Side-chain replacements in a minibinder against a MarR family regulator

This site on a MarR family winged helix-turn-helix transcriptional regulator from Bacillota posed a problem of mixed chemistry. Basic side chains, serines and exposed loop backbone lay alongside an aspartate and a nonpolar patch, so a binder had to accommodate polar groups as it covered the surface. All structures and effects were computed, and none was measured experimentally.

Target sequence: MKNTKLTEKEFNIWTEWKRTCDDVFALVINETLPLTGLSAGDFGVLDRLIKEKSHKMRQIELSDSMGWSKSRLSHHLTRMEKRNLITREPILGGIMIVLTEEGKTQITNAQPIMADAIKKYFLDYLTEDDYKAIERLADILPKFDFRK

Starting 70-residue binder: MEKKYTKEEAEELIEKFLEAYREYKKGTIGKSFFNLNQAYDVYDDAVEYGVDPKLVKKFEKAMEEIDLYV

Backbone model:
């Protein structure tokens, strides 16, 4: 039976990592949400849809891509549908999520605003070595499966 | 559809979420502390069980606030 402990340095890097991520995301969304009217989830859905050639994605594919449970995505899509940003179309074996003209307009306007905020609060602080380190960590660290 | 929690488990998880939410509002924890995937599953079960509507509404508002930023 192992009695694993973190050193002070290990505990500090863990807690600083969490806080930094939380702070960066909050700074980006606090700036962009009032300007675009889009939450992080709104942007995540619309950005994925606009990047598909058809401007459509199966709900299950969207869930997989975002790492969101079926319940979380379904509730979010219901709110987005009420705002006319997407529609749902029944298809064989599932539901197709379809970008509306209003959704297309909003994401197209939001993308540069989001990009500016991401550069301002995150990317502009990174050296080339920081990019490489982040890419390496994203490659080697385990991925959590939220769908179970 | 199929429930993932008992009524008692759902109520306990809601209370724990709301306790964490109060800490979040104080600035002692961040949004990465929350498991929104689990939270929405809990919410669906709680609504189906008829858990106290006042509690469920409070939970819904807390979840949706966190969800704006993640």
């Amino acid at each position: 039976m192992k009695n694993t402990k973190l050193t002070e340095k290990e505990f500090n890097i863990w807690t600083e990592w969490k806080r930094t991520c939380d702070d960066v995301f909050a700074l980006v969304i606090n700036e962009t949400l009032p300007l675009t009217g889009l939450s992080a989830g709104d942007f995540g859905v619309l950005d994925r849809l606009i990047k598909e050639k058809s401007h459509k994605m199966r709900q299950i594919e969207l869930s997989d891509s975002m790492g969101w449970s079926k319940s979380r995505l379904s509730h979010h899509l219901t709110r987005m549908e009420k705002r006319n940003l997407i529609t749902r179309e029944p298809i064989l074996g599932g539901i197709m999520i379809v970008l509306t003209e209003e959704g297309k307009t909003q994401i197209t306007n939001a993308q540069p605003i989001m990009a500016d905020a991401i550069k301002k609060y995150f990317l502009d602080y990174l050296t080339e070595d920081d990019y490489k380190a982040i890419e390496r960590l994203a490659d080697i660290l385990p991925k959590f499966d939220f769908r179970k | 559809m199929e429930k993932k929690y008992t009524k008692e488990e759902a109520e306990e998880l809601i209370e724990k979420f709301l306790e964490a939410y109060r800490e979040y509002k104080k600035g002692t924890i961040g949004k990465s502390f929350f498991n929104l995937n689990q939270a929405y599953d809990v919410y669906d079960d709680a609504v189906e069980y008829g858990v106290d509507p006042k509690l469920v509404k409070k939970f819904e508002k807390a979840m949706e606030e966190i969800d704006l930023y993640v």

Each candidate was built on and compared with the reference, the best design up to that point. Residues belong to the binder unless marked as the target's.

Candidate 1. Tyr40Glu replaced a helix 2 ring that lay against target Ser71, Arg72 and His75. With it in place, predicted binding was far weaker than for the reference. No reliable pose emerged, suggesting that a negative charge could not substitute for the ring, even beside an arginine.

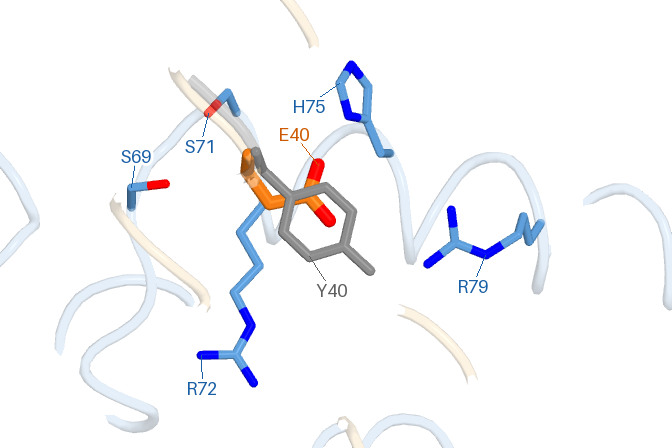
Tyr40Glu near target Ser71, Arg72 and His75, with the old side chain gray, the new one orange and target residues blue. Throughout, dashed lines are the polar contacts of just the one model drawn; some don't hold up in repeat predictions, and the text doesn't count them.

Candidate 2. Glu64Tyr removed a helix 3 carboxylate that formed a salt bridge with target Arg79. The variant was predicted to associate about as readily as the reference and was not kept. Tyrosine still rested against the arginine, perhaps offsetting the lost charge pair.

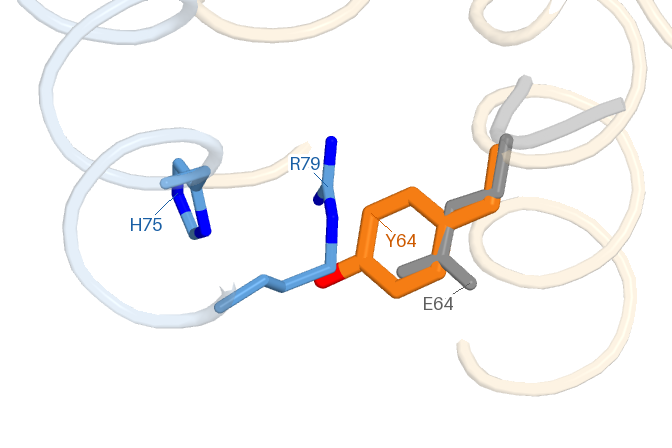
Glu64Tyr near target His75 and Arg79.

Candidate 3. Met1Asn changed the amino terminus, which grazed target Lys70. So edited, the binder was expected to bind about as strongly, and the reference stood. The asparagine made no lasting contact, consistent with a peripheral position.

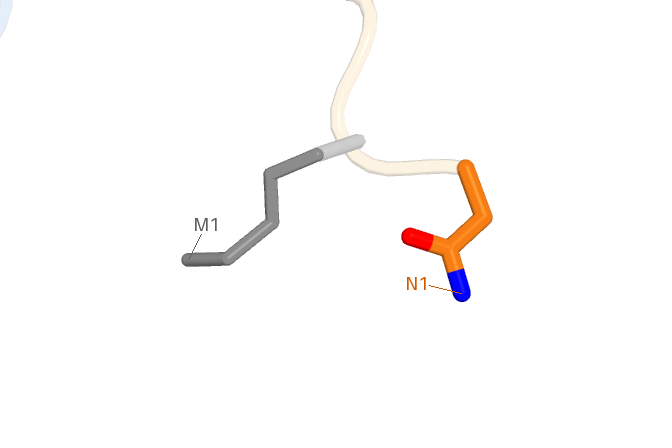
Met1Asn, with the old binder overlaid on the new pose and no target residue close enough to draw.

Candidate 4. Ile14Ala/Leu68Ile combined a helix 1 position outside the interface with a helix 3 leucine that touched target Ser39 and hydrogen-bonded, backbone to backbone, with target Ala40. Relative to the reference, the pair left the modelled association essentially unchanged and was dropped. Ile68 lost the serine contact but kept the backbone bond, which may have mattered more.

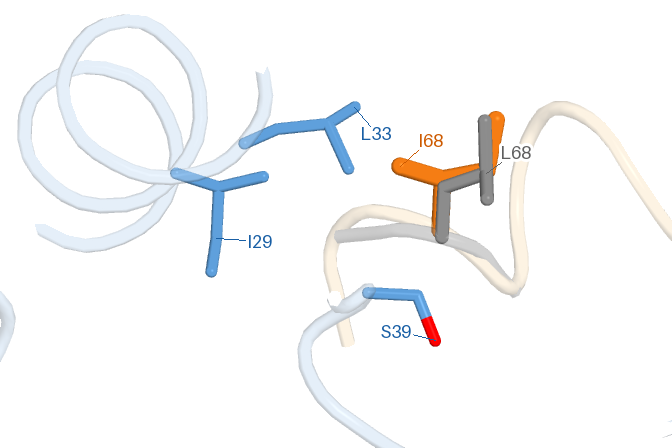
Leu68Ile near target Ile29, Leu33 and Ser39.

Candidate 5. Asp41Glu/Asp44Glu/Val70Phe lengthened helix 2 aspartates that hydrogen-bonded to target Ser71, with Asp44 also bonding to target His75, and enlarged a terminal valine that brushed target Ala40 and Arg72. The predicted call was worse. Glu41 lost its bond, Glu44 kept the serine but lost the histidine, and Phe70 made only glancing contact. The longer acids may have fitted poorly, although no replacement was isolated.

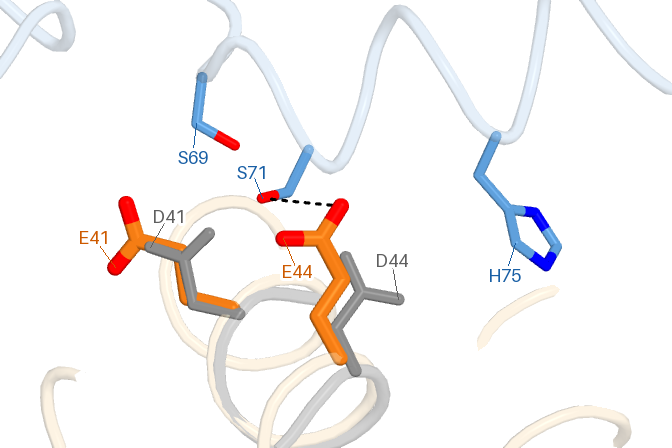
Asp44Glu and Asp41Glu near target Ser69, Ser71 and His75.

Candidate 6. Glu12Ala/Asp41Glu/Leu68Ile changed a helix 1 residue without steady contacts, the aspartate bonded to target Ser71, and the leucine beside target Ser39 and Ala40. With these in place, predicted binding was stronger, and this became the reference. Glu41 only grazed the target, Ile68 kept its backbone bond, and Tyr69 gained contact with target Ala26. These contacts did not clearly explain the gain, and no single replacement could be credited.

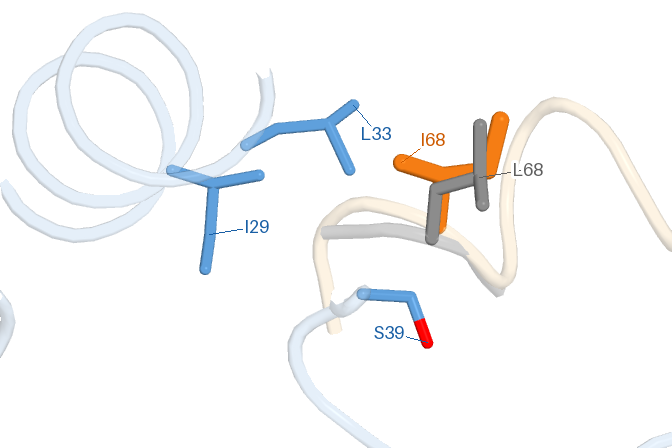
Leu68Ile beside target Ile29, Leu33 and Ser39.

Candidate 7. Lys31Arg/Asn37Leu/Asp67Gln altered a loop lysine skimming target Asp22 and Ala26, a helix 2 asparagine hydrogen-bonded to the backbone of target Gly67 and Ser69, and a helix 3 aspartate salt-bridged to target Arg72 and Arg79. The variant was predicted to associate far less readily than the reference. It had no dependable pose, plausibly because the amide and the carboxylate were lost together.

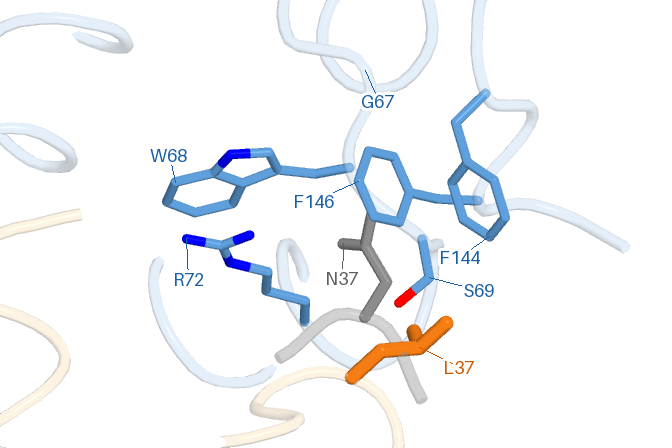
Asn37Leu near target Gly67, Trp68, Ser69 and Phe146.

Candidate 8. Lys31Glu/Leu36Lys/Glu41Lys reversed the charges at positions 31 and 41, both in light contact with the target, and replaced a helix 2 leucine resting on target Arg72. So edited, the binder was expected to bind far less strongly. Lys36 put a positive charge beside the arginine, a likely but unisolated cause. New bonds from Glu2 to target Lys70 and Ser71 evidently did not compensate.

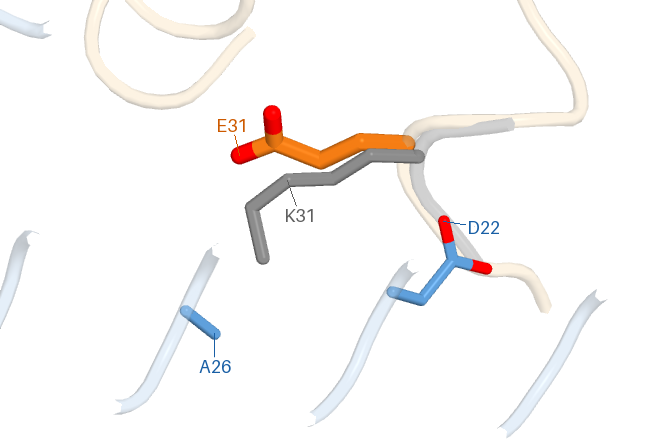
Lys31Glu near target Asp22 and Ala26.

Candidate 9. Glu60Lys reversed a helix 3 charge that had no steady target contact. Relative to the reference, it made little difference to the modelled association and was not retained. The lysine also stayed clear of the target, and Tyr69 lost contact with target Ala26 at no apparent cost.

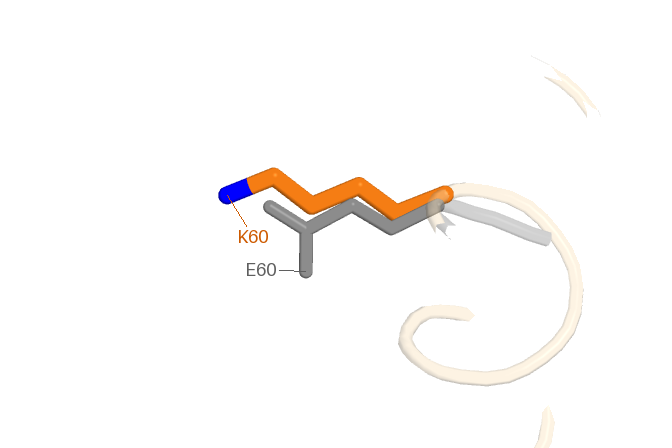
Glu60Lys, with no target residue close enough to draw.

Candidate 10. Leu36Met/Asn37Ala/Tyr69Leu changed the leucine on target Arg72, the asparagine bonded to the target loop, and a helix 3 tyrosine that covered target Ala26 and Ile29 and hydrogen-bonded to target Asn30. The predicted call was far worse. No credible pose remained. Loss of the Asn37 amide, shared with candidate 7, was a possible cause, although the other replacements could have contributed.

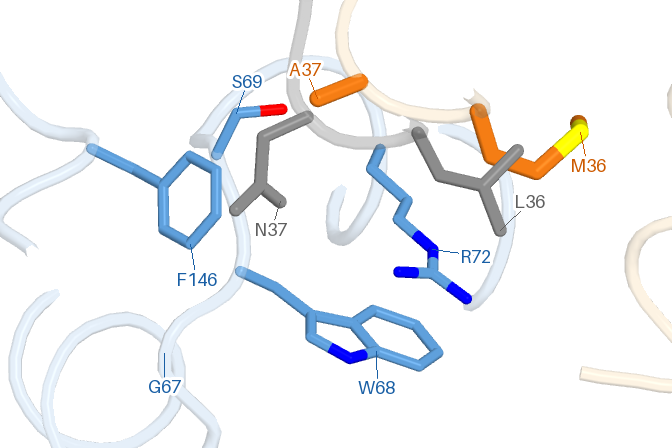
Asn37Ala and Leu36Met near target Gly67, Trp68, Ser69 and Arg72.

Candidate 11. Tyr40Ser/Tyr69Phe removed the ring lying against target Ser71, Arg72 and His75, and the hydroxyl of the tyrosine bonded to target Asn30. With both in place, predicted binding was far weaker than for the reference. Ser40 gained a backbone bond to target Ser71 but no longer reached the histidine, while Phe69 retained only target Ile29. Reduced coverage at either position could have been responsible.

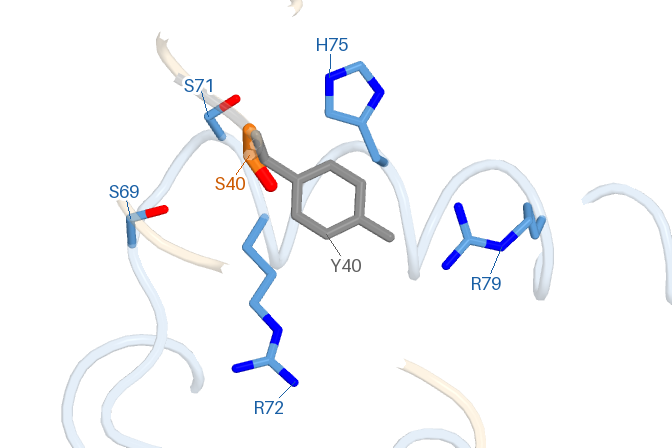
Tyr40Ser near target Ser71, Arg72 and His75.

Candidate 12. Phe33Asp/Glu60Lys changed a loop phenylalanine and the helix 3 glutamate, neither in steady contact with the target. The variant was predicted to associate more readily and became the reference. Asp33 formed a salt bridge with target Lys18, and Tyr40 gained a backbone bond to target Ser71. Because Glu60Lys alone had been neutral, the new charge pair was the likely source of the gain.

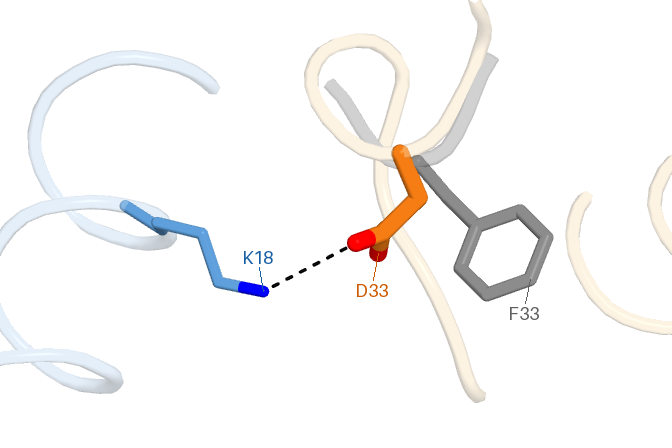
Phe33Asp near target Lys18.

Candidate 13. Ile68Thr put a smaller, polar side chain on the residue whose backbone bonded to target Ala40. So edited, the binder was expected to bind less strongly. That bond disappeared, and Tyr69 lost its contacts with target Ile29 and Asn30. A larger nonpolar side chain probably helped to seat this end of helix 3.

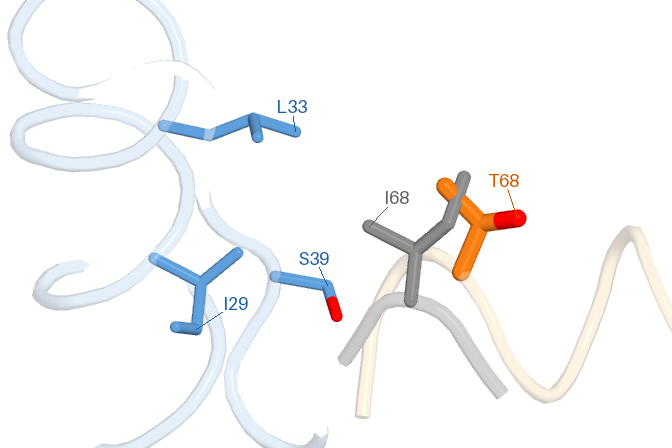
Ile68Thr near target Ile29, Leu33 and Ser39.

Candidate 14. Asn37Ile replaced only the asparagine that lay against target Trp68 and Ser69 and bonded to the backbone of target Gly67 and Ser69. Relative to the reference, it greatly weakened the modelled association. No trustworthy pose was found, as with leucine and alanine here. The exposed target backbone apparently needed a hydrogen-bonding partner that these side chains could not supply.

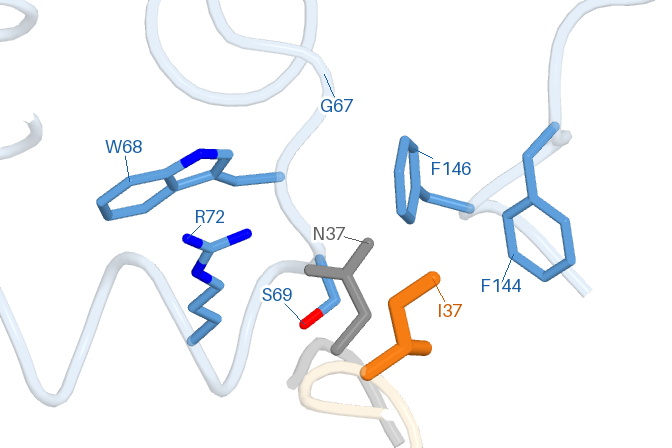
Asn37Ile near target Gly67, Trp68, Ser69 and Phe146.

Candidate 15. Lys31Ala shortened the loop lysine that skimmed target Asp22 and Ala26. The predicted call was better, and this became the reference. Ala31 only brushed target Asp22, Tyr69 gained contact with target Asn30, and Asp33 came near the like charge of target Asp22. Removing a flexible side chain that had formed no salt bridge may have let the binder settle, but the contacts gave no clear explanation.

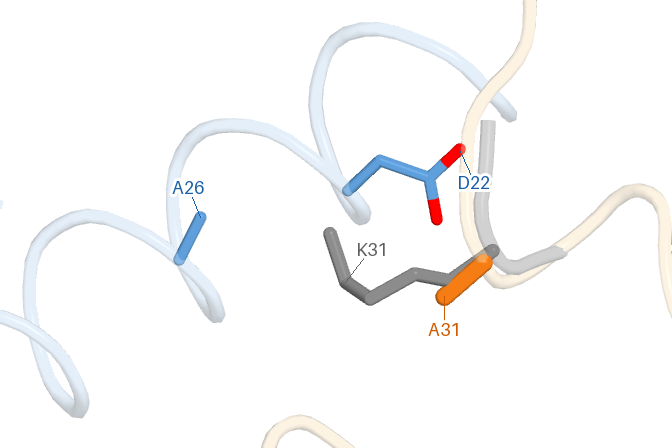
Lys31Ala near target Asp22 and Ala26.

Candidate 16. Glu41Asp/Ile68Leu/Val70Gln restored the starting residues at position 41, which grazed target Ser69 and Ser71, and position 68, which bonded to target Ala40. It also replaced the valine lightly touching target Phe25, Ala40, Trp68 and Arg72. With these in place, predicted binding was weaker than for the reference. Asp41 did not recover its hydrogen bond, Leu68 kept its backbone bond and met target Leu33, and Gln70 no longer reached target Phe25. These small shifts did not identify a cause.

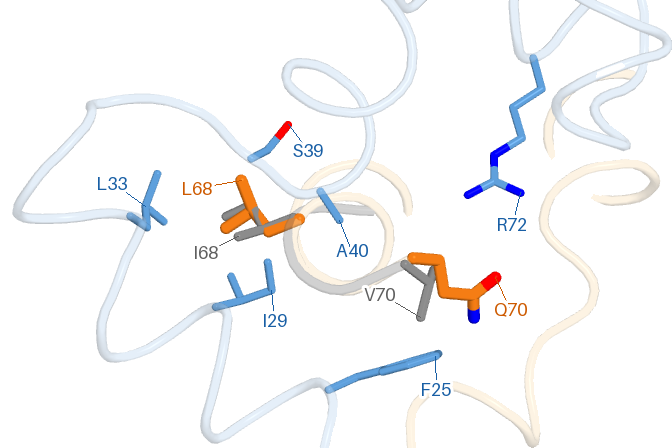
Ile68Leu and Val70Gln near target Phe25, Leu33, Ala40 and Arg72.

Candidate 17. Tyr40Thr exchanged the ring on target Ser71, Arg72 and His75 for a small hydroxyl side chain. The variant was predicted to associate far less readily than the reference. Threonine still touched these residues and added hydrogen bonds to target Ser71 and the target Arg72 backbone. Together with the glutamate and serine results, this suggested that the ring's broad surface mattered more than extra polar bonds.

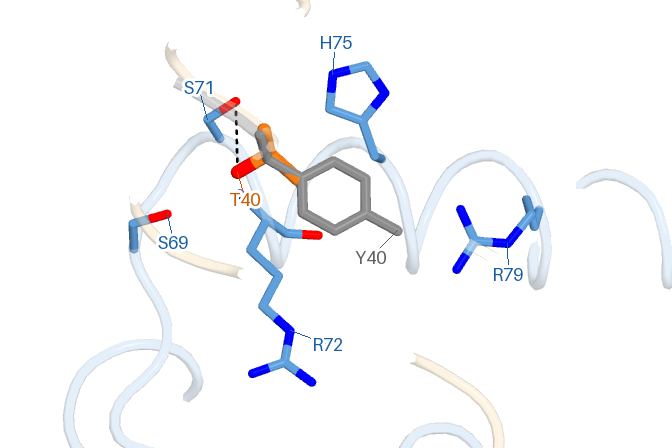
Tyr40Thr near target Ser71, Arg72 and His75.

Candidate 15 was the best design overall, carrying Glu12Ala/Lys31Ala/Phe33Asp/Asp41Glu/Glu60Lys/Leu68Ile. It was predicted to bind far better than the starting design, with a confidently modelled interface.

Final sequence: MEKKYTKEEAEALIEKFLEAYREYKKGTIGASDFNLNQAYEVYDDAVEYGVDPKLVKKFKKAMEEIDIYV

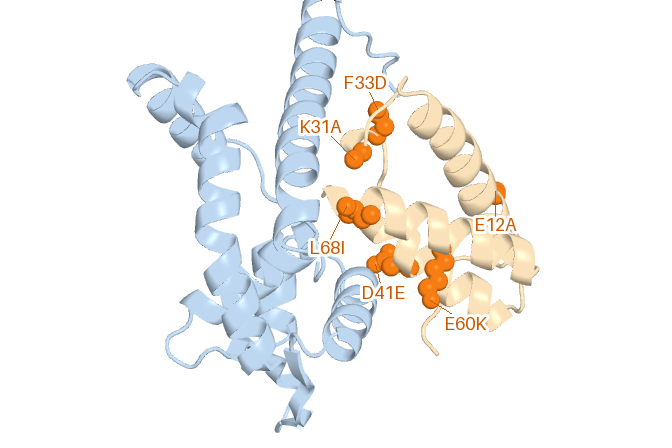
The final complex, with the target pale blue, the binder pale orange and side chains that differ from the start shown as orange spheres.

The predictions most clearly favored an amide at binder position 37, facing the backbone of target Gly67 and Ser69, and a large aromatic ring at 40, across target Ser71, Arg72 and His75. They also favored an acid at 33 for target Lys18, alanine over lysine at 31, and a bulky aliphatic residue at 68 beside target Ala40.

Support was less direct for Leu36 on target Arg72, Asp44 at target Ser71 and His75, Asp67 between target Arg72 and Arg79, and Tyr69 over target Ala26, Ile29 and Asn30, since each was changed only in combination. Ser32, bonded to target Asp22, and Tyr43, against target His75, went untested, while position 64 accepted glutamate or tyrosine. The predictions disfavored nonpolar side chains at 37, small or acidic ones at 40, threonine at 68 and, more tentatively, a positive charge next to target Arg72.